# A minibinder for a bacterial DUF458 domain-containing protein

Target sequence: MPKFRDIEEVKEFIKTTDKETSIYVGCDSRQLRDKTIFVTVIVVHISSKYGAKVFWNVEKVPKINSLRQRLMEEVNRAVYHALMLMDAVDGRHFEVHLDINPDENTASSVIVKEAVGYVLAQGLTPVLKPDAIAASCAADYITERY

Starting binder: QIIDYIGSNTNVPQTLEMISKDGIIRLRLRLQFPDGSSVTIRVESPEKDAFSAIKKIAMKAAEEIDRRE

Co-folded model of the target and the binder:
């Protein structure tokens, strides 16, 4: 069972793909009791014909109470992993996705400019959520037990 | 469209499926736990937001795995 424990596994996979492959990196976080959980996701999209591979890493840390700090730590993790991938990317389409919540009174919108500047300063391409104010994600989940 | 899932740094076997229809992407993630139980997580979004949907389902999986620890 392959695991995203070593960025070198991801890099080796990217190098086997055509240069038309697109790579996407992002990180999200949630508060759980006494912990903050970070999930970093790397998607290697080869094509609509050949599909994609999804890699992710879960990191648990002591609870981060500051929303601003937690959101900047998301950006730091996304950037860290993106920089580690850079030599394998080798001219392929490469995006660092920043989680922008369109909730007008949230701290996430407050740090967007800071995060974009940080990503650009690293020589990376930041991507913000599309400007589709009316667009939203519907989310469902179902728990089954056997 | 076929998505190969290469898993996470967890020890929980996972299978991810994606269906794209009428501009909507639907993700289905199945987690298989050592006690023989399983959990299915579903996320739906506009196709243009596919990466956000993948992040969301990965986070929901991480939460479910953490709950069983």
């Amino acid at each position: 069972m392959p695991k995203f424990r070593d960025i070198e596994e991801v890099k080796e996979f990217i190098k086997t793909t055509d240069k038309e492959t697109s790579i996407y990196v992002g990180c999200d976080s949630r508060q759980l009791r006494d912990k903050t959980i970070f999930v970093t996701v790397i998607v290697v999209h080869i094509s609509s014909k050949y599909g994609a591979k999804v890699f992710w890493n879960v990191e648990k840390v002591p609870k981060i109470n500051s929303l601003r700090q937690r959101l900047m730590e998301e950006v730091n993790r996304a950037v860290y992993h993106a920089l580690m991938l850079m030599d394998a990317v080798d001219g392929r389409h490469f995006e660092v996705h920043l989680d922008i919540n369109p909730d007008e009174n949230t701290a996430s919108s407050v740090i967007v400019k800071e995060a974009v500047g940080y990503v650009l300063a690293q020589g990376l391409t930041p991507v913000l959520k599309p400007d589709a104010i009316a667009a939203s994600c519907a989310a469902d989940y179902i728990t089954e037990r056997y | 469209q076929i998505i190969d899932y290469i898993g996470s740094n967890t020890n929980v076997p996972q299978t991810l499926e994606m269906i794209s229809k009428d501009g909507i992407i639907r993700l289905r993630l199945r987690l298989q736990f050592p006690d023989g139980s399983s959990v299915t997580i579903r996320v739906e979004s506009p196709e243009k937001d596919a990466f956000s949907a993948i992040k969301k389902i990965a986070m929901k999986a991480a939460e479910e795995i953490d709950r069983r620890e």

The structures here are computed, so read every effect on binding as a prediction rather than a measurement.

## The binder's strands and loops

For the Glu44Tyr candidate, predicted affinity stays level with the starting design, our reference. Glu44, on the binder's fourth strand, only grazes target Ala138 and Ala139. Tyrosine offers a broad ring for packing but finds no lasting partner, and the reference stands.

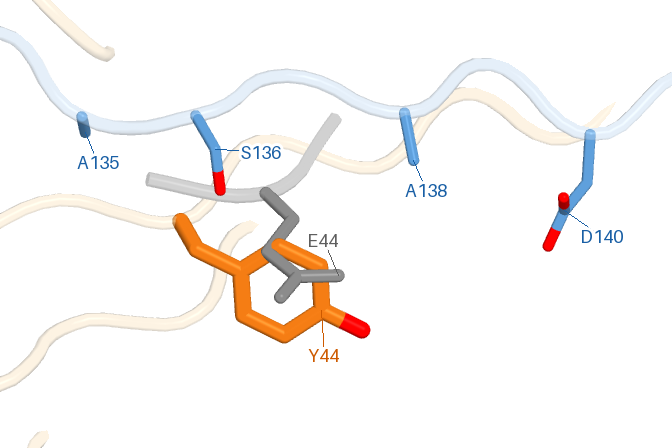
Glu44Tyr near target Ala135, Ser136, Ala138 and Asp140, with the old side chain gray, the new one orange and target residues blue. Throughout, dashed lines are the polar contacts of just the one model drawn; some don't hold up in repeat predictions, and the text doesn't count them.

Under Arg30Lys, modeled binding is essentially unaffected. Arg30, on the binder's third strand, lies against target Tyr146 and hydrogen-bonds to it. Lysine keeps the charge but drops both contacts, suggesting they contribute little. We keep arginine.

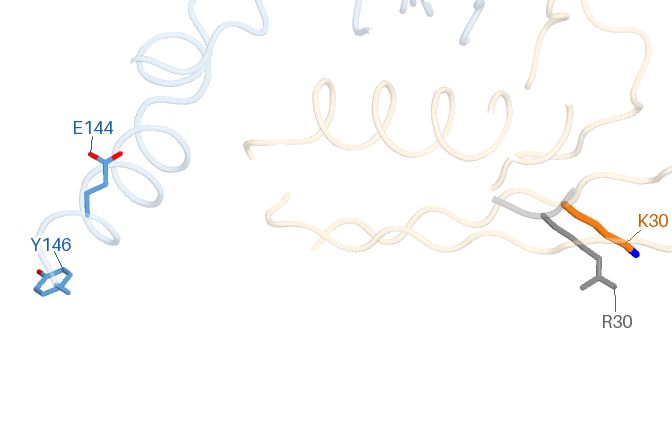
Arg30Lys with target Glu144 and Tyr146.

The Val12Pro variant shows reduced predicted binding. Neither residue holds on to the target from this binder loop, yet binder Asn9 stops packing against target Asn57, and binder Lys55 leaves target Gly26. Proline's restricted backbone may reshape the loop, an indirect cost.

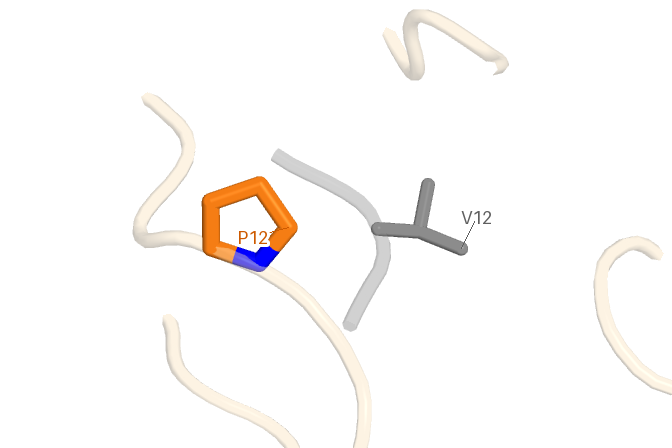
Val12Pro, with the old binder overlaid on the new pose and no target residue close enough to draw.

## The first strand and the helix

Honestly, Ser8Pro looks like a step backward in the model. Both residues rest against target Trp56 from the binder's first strand, but binder Asp4 loses its backbone hydrogen bond to target Ala52, and Asn9 again loosens from target Asn57. Proline generally suits strands poorly and may distort this one.

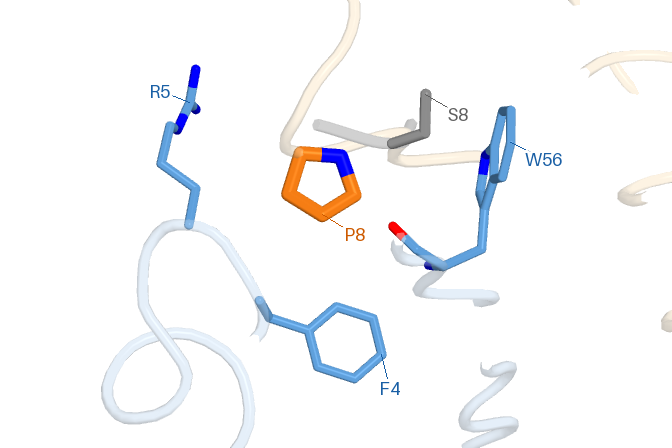
Ser8Pro with target Phe4, Arg5 and Trp56.

Put simply, Met59Trp is predicted to make the binder stick far less tightly. From the helix, flexible Met59 fits against target Asp28, Ser29, Arg30 and Val39. Tryptophan adds target Ile37, but the binder shifts and loses contacts elsewhere, including those with target Ala52 and Gly26. The rigid double ring is probably too bulky.

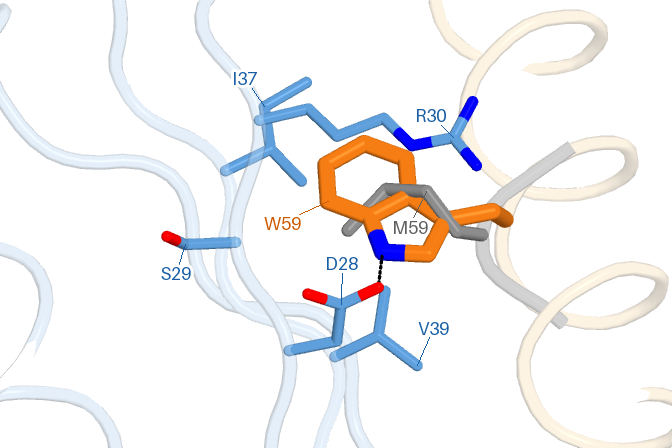
Met59Trp with target Asp28, Ser29, Arg30, Ile37 and Val39.

For Ile6Val, the computed verdict is favorable. On the first strand, Ile6 bonds to the backbone of target Val54 and packs against Phe55. The smaller valine only brushes target Val54 and Trp56, while binder Leu16 gains packing on Trp56. Trimming the side chain may let the strand settle differently, though the contacts don't clearly explain the gain. This candidate becomes the reference.

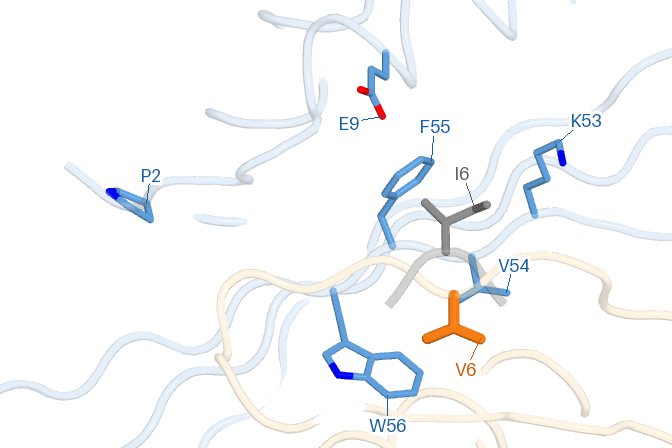
Ile6Val with target Lys53, Val54, Phe55 and Trp56.

With Tyr5Phe/Arg42Tyr, predicted affinity falls. On the first strand, phenylalanine turns a light touch on target Val54 into packing against Val54 and Trp56. On the fourth, Arg42 skims target residues 139–141, whereas tyrosine packs against Tyr141 and bonds to its backbone. However, binder Asp4 loses its salt bridge to target Lys53, and the backbone bond to target Trp56 passes from binder Gly7 to Ser8. Neither swap can be blamed alone.

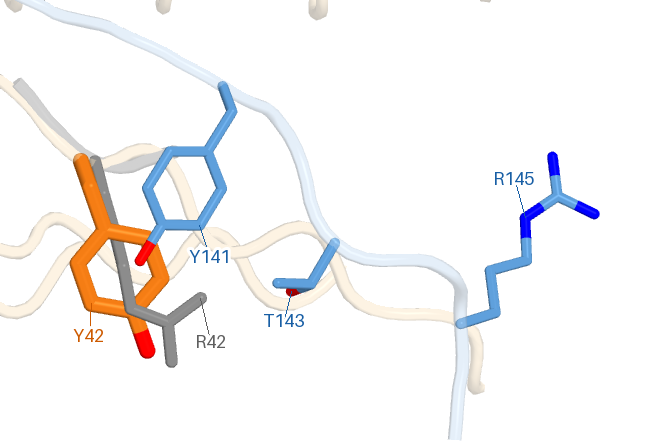
Arg42Tyr with target Tyr141, Thr143 and Arg145.

Under Tyr5Leu, expected binding is about the same. Leucine packs against target Val54 and Trp56, where tyrosine only grazed Val54. An oily side chain suits those neighbors, but the extra contact brings no clear benefit, so Tyr5 stays.

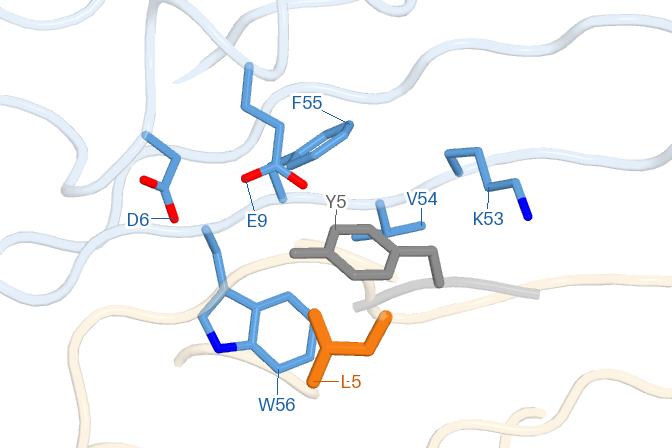
Tyr5Leu with target Lys53, Val54, Phe55 and Trp56.

The Glu17Asp/Ala58Leu variant shows improved predicted binding. Position 17, on the binder's second strand, has no stable target contact before or after. On the helix, Ala58 touches target Trp56, while leucine also reaches Val41. Filling that hydrophobic space is a plausible explanation, although the swaps are not tested separately. Both join Ile6Val in the new reference.

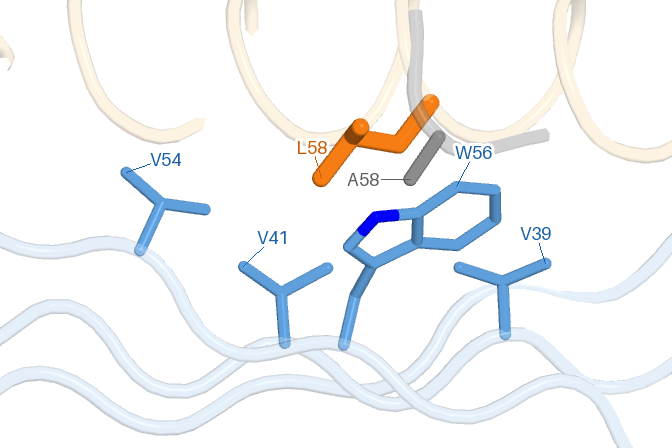
Ala58Leu with target Val39, Val41, Val54 and Trp56.

## The N-terminal segment and the fourth strand

Asp4Ala looks like a setback for modeled binding. In the binder's opening loop, Asp4 forms a salt bridge with target Lys53 and a backbone bond with Ala52. Alanine loses both and merely brushes target Val54 as the binder shifts. The charge pair may help hold this end in place.

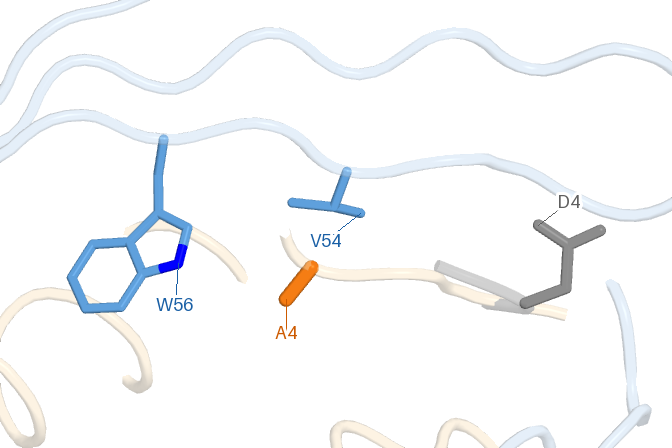
Asp4Ala with target Val54 and Trp56, the old binder overlaid on the new pose.

Tyr5Trp/Ser52Lys should, by prediction, make the binder stick less tightly. In this reference, Tyr5 packs against target Lys53 and Phe55 and bonds to the Val54 backbone, and tryptophan does likewise. On the helix, serine grazes target Lys129, and lysine grazes both Lys129 and Pro130. The pose moves, and binder Val43 leaves target Cys137. Added bulk or neighboring positive charges could be responsible, but the effects can't be separated.

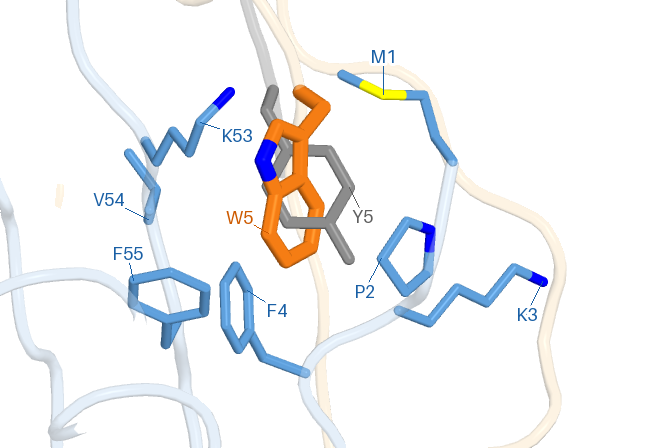
Tyr5Trp with target Phe4, Lys53, Val54 and Phe55.

The computed call on Asp4Gly is unfavorable. Glycine keeps neither of aspartate's links to target Ala52 and Lys53. The binder shifts, and its Ile2, Ile3 and Val6 also lose contacts. As with alanine, removing the acidic side chain seems to unsettle the whole segment.

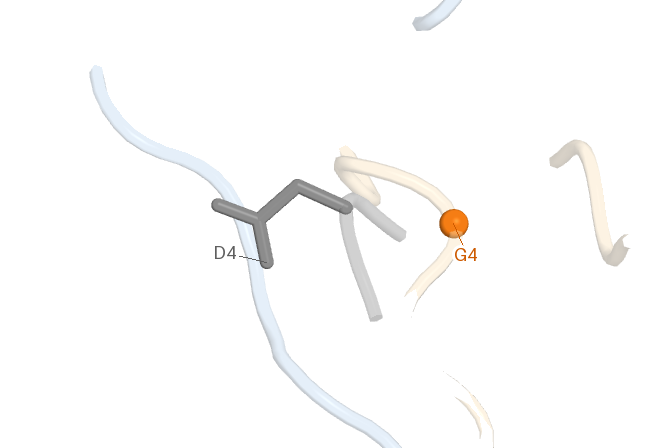
Asp4Gly, with the old binder overlaid on the new pose and no target residue within drawing range.

For Val43Arg, predicted affinity holds level. On the fourth strand, valine packs against target Cys137, while arginine lies against Asp140 instead. The charges are complementary, but no salt bridge appears, and the reference keeps valine.

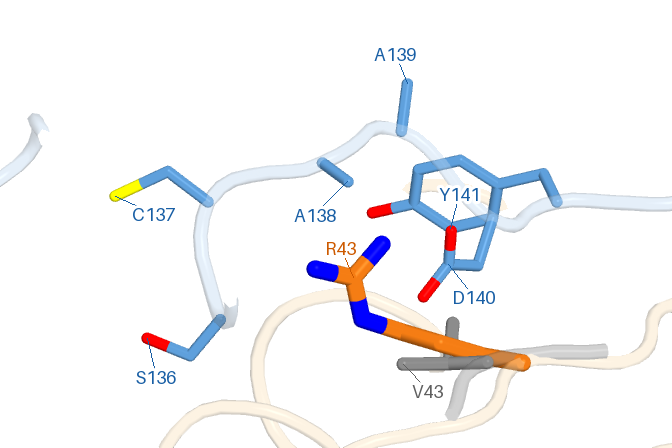
Val43Arg with target Cys137, Ala139, Asp140 and Tyr141.

Under Ser8Asn, modeled binding is worse. Asparagine preserves serine's packing on target Trp56 and adds a backbone hydrogen bond to Arg5. Meanwhile, binder Val6 takes over Tyr5's contacts with target Lys53, Val54 and Phe55, as though the strand has slipped by a residue. Like proline, asparagine may disturb how this strand lines up.

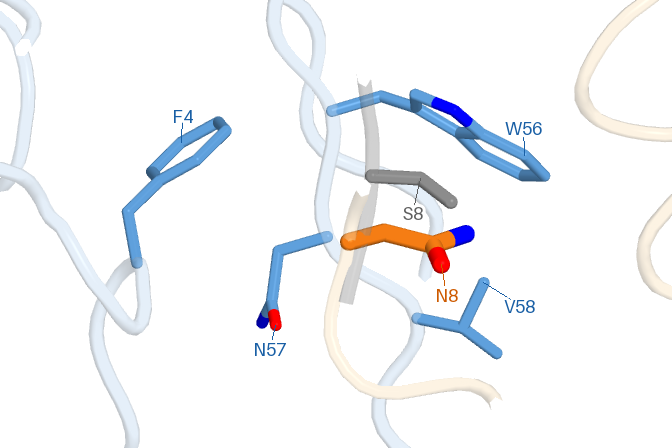
Ser8Asn with target Phe4, Trp56, Asn57 and Val58.

## The helix face and the N-terminus

The Ala62Phe variant shows sharply reduced predicted binding. Ala62 sits on the helix against target Val58, and phenylalanine also meets Ile37, Trp56 and Lys60. The binder moves, and its Ile2 and Asp4 lose their backbone bonds to target Ala52. The ring probably acts as a wedge where a methyl group fits.

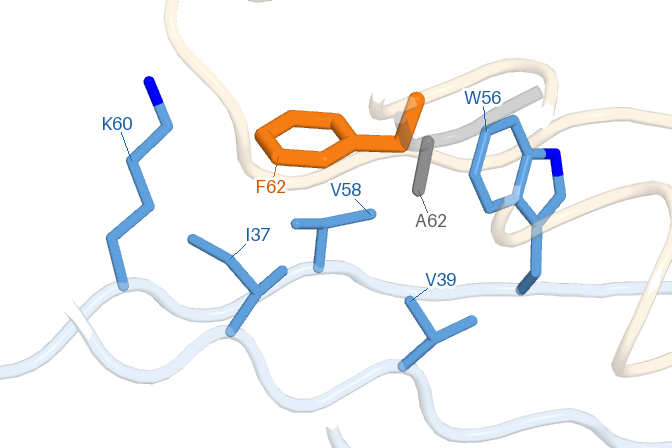
Ala62Phe with target Ile37, Val39, Trp56, Val58 and Lys60.

Honestly, Gly7Ser/Met59Val looks like a wash in the model. Serine keeps glycine's first-strand backbone bonds to target Val54 and Trp56. On the helix, valine loses target Ser29 but retains Asp28, Arg30 and Val39. At least in this pairing, position 59 tolerates shrinking, which fits the idea that tryptophan crowds it. Neither swap is kept.

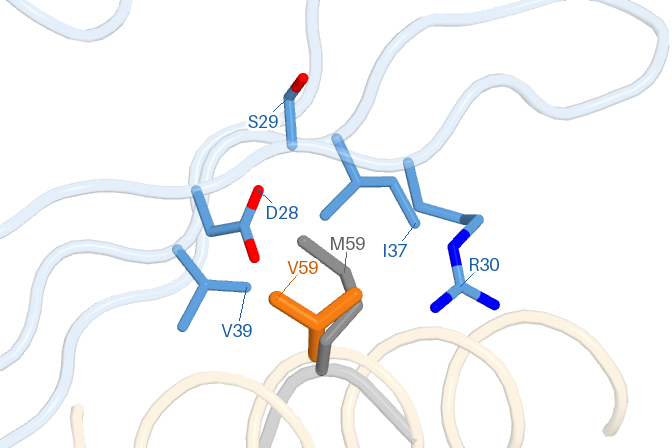
Met59Val with target Asp28, Ser29, Arg30, Ile37 and Val39.

Put simply, Ile3Asn/Asp4Tyr is expected to loosen the binder's grip greatly. In the opening loop, Ile3 packs against target Val54, whereas polar asparagine only skims Gly51 and Ala52. Tyrosine rests on target Ala52 but gives up aspartate's backbone bond and its salt bridge to Lys53. Losing a hydrophobic contact and a charge pair together may explain the large drop.

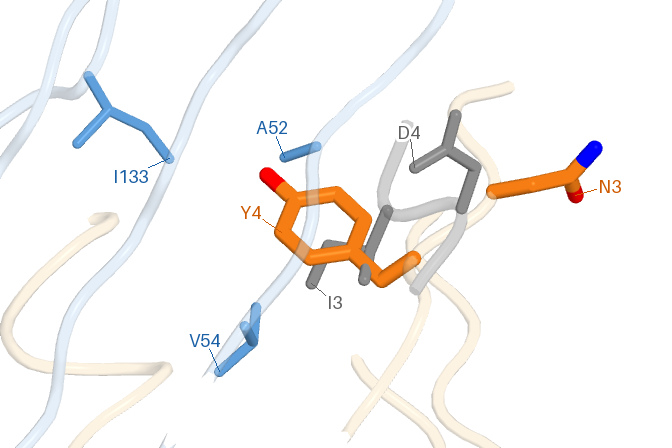
Ile3Asn/Asp4Tyr with target Ala52, Val54 and Ile133, the old binder overlaid on the new pose.

For Glu64Phe, the predicted effect is neutral. Glu64, late in the helix, packs against target Tyr141. Phenylalanine could in principle stack with that ring but makes no persistent contact, so this packing appears dispensable. Glutamate stays.

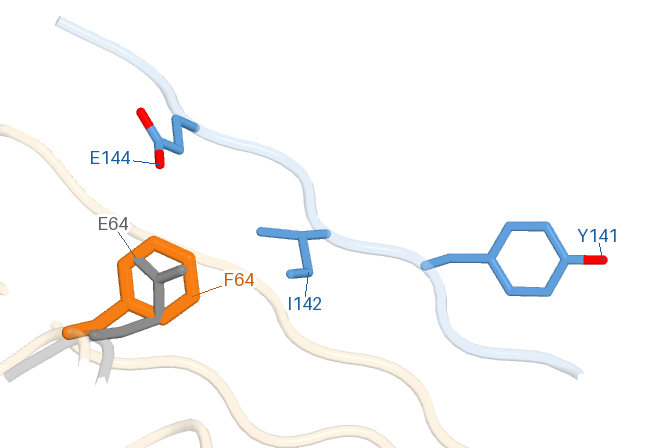
Glu64Phe with target Tyr141, Ile142 and Glu144.

With Glu64Pro, predicted affinity falls steeply. Proline touches target Leu32 instead of Tyr141, the pose shifts, and binder Asp4 and Tyr5 lose contacts with target Lys53 and Val54. Since phenylalanine drops Tyr141 without penalty, the likelier cause is proline breaking the helix's backbone hydrogen bonding.

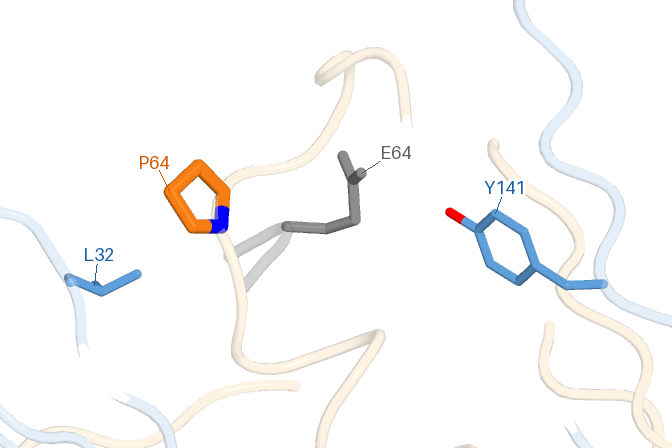
Glu64Pro with target Leu32 and Tyr141.

## What this target wants

The best design carries Ile6Val/Glu17Asp/Ala58Leu. It is predicted to bind far better than the start, with a confidently modeled interface.

Final binder: QIIDYVGSNTNVPQTLDMISKDGIIRLRLRLQFPDGSSVTIRVESPEKDAFSAIKKILMKAAEEIDRRE

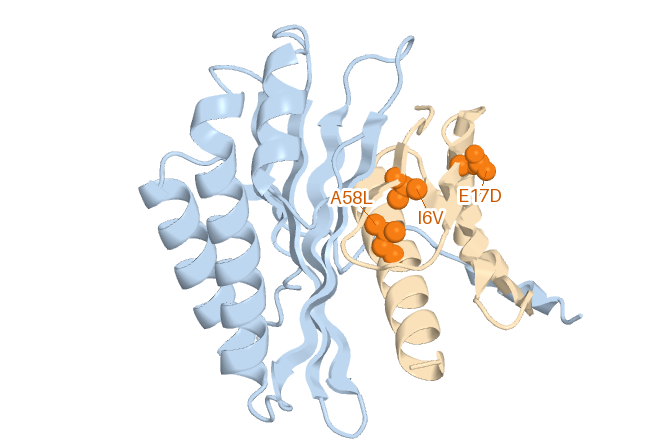
The final complex, with the target pale blue, the binder pale orange and the changed side chains as orange spheres.

The predictions favor a binder that pairs backbone to backbone with two stretches of the target: binder residues 2–9 with target Ala52 through Trp56, and binder Ser38, Thr40 and Arg42 with target Glu144, Ile142 and Asp140. Along the first stretch, they favor hydrophobic Ile3, acidic Asp4 facing target Lys53, valine at 6 and serine at 8.

On the binder's helix, the favored pattern is carefully sized hydrophobic packing: leucine at 58 against target Val41 and Trp56, methionine or possibly valine at 59, and small alanine at 62. Binder Phe51 packs against target residues including Tyr24, Val41 and Val43, and Lys55, Glu63, Asp66 and Glu69 supply salt bridges, though none of these is varied. Binder positions 30, 43, 44 and 64 accept some change without predicted gain.

The models argue against large rings at binder positions 59 and 62, proline at 8, 12 or 64, asparagine at 8, and replacing Asp4. Extra contacts at one residue count for little when the rest of the interface is pushed out of place.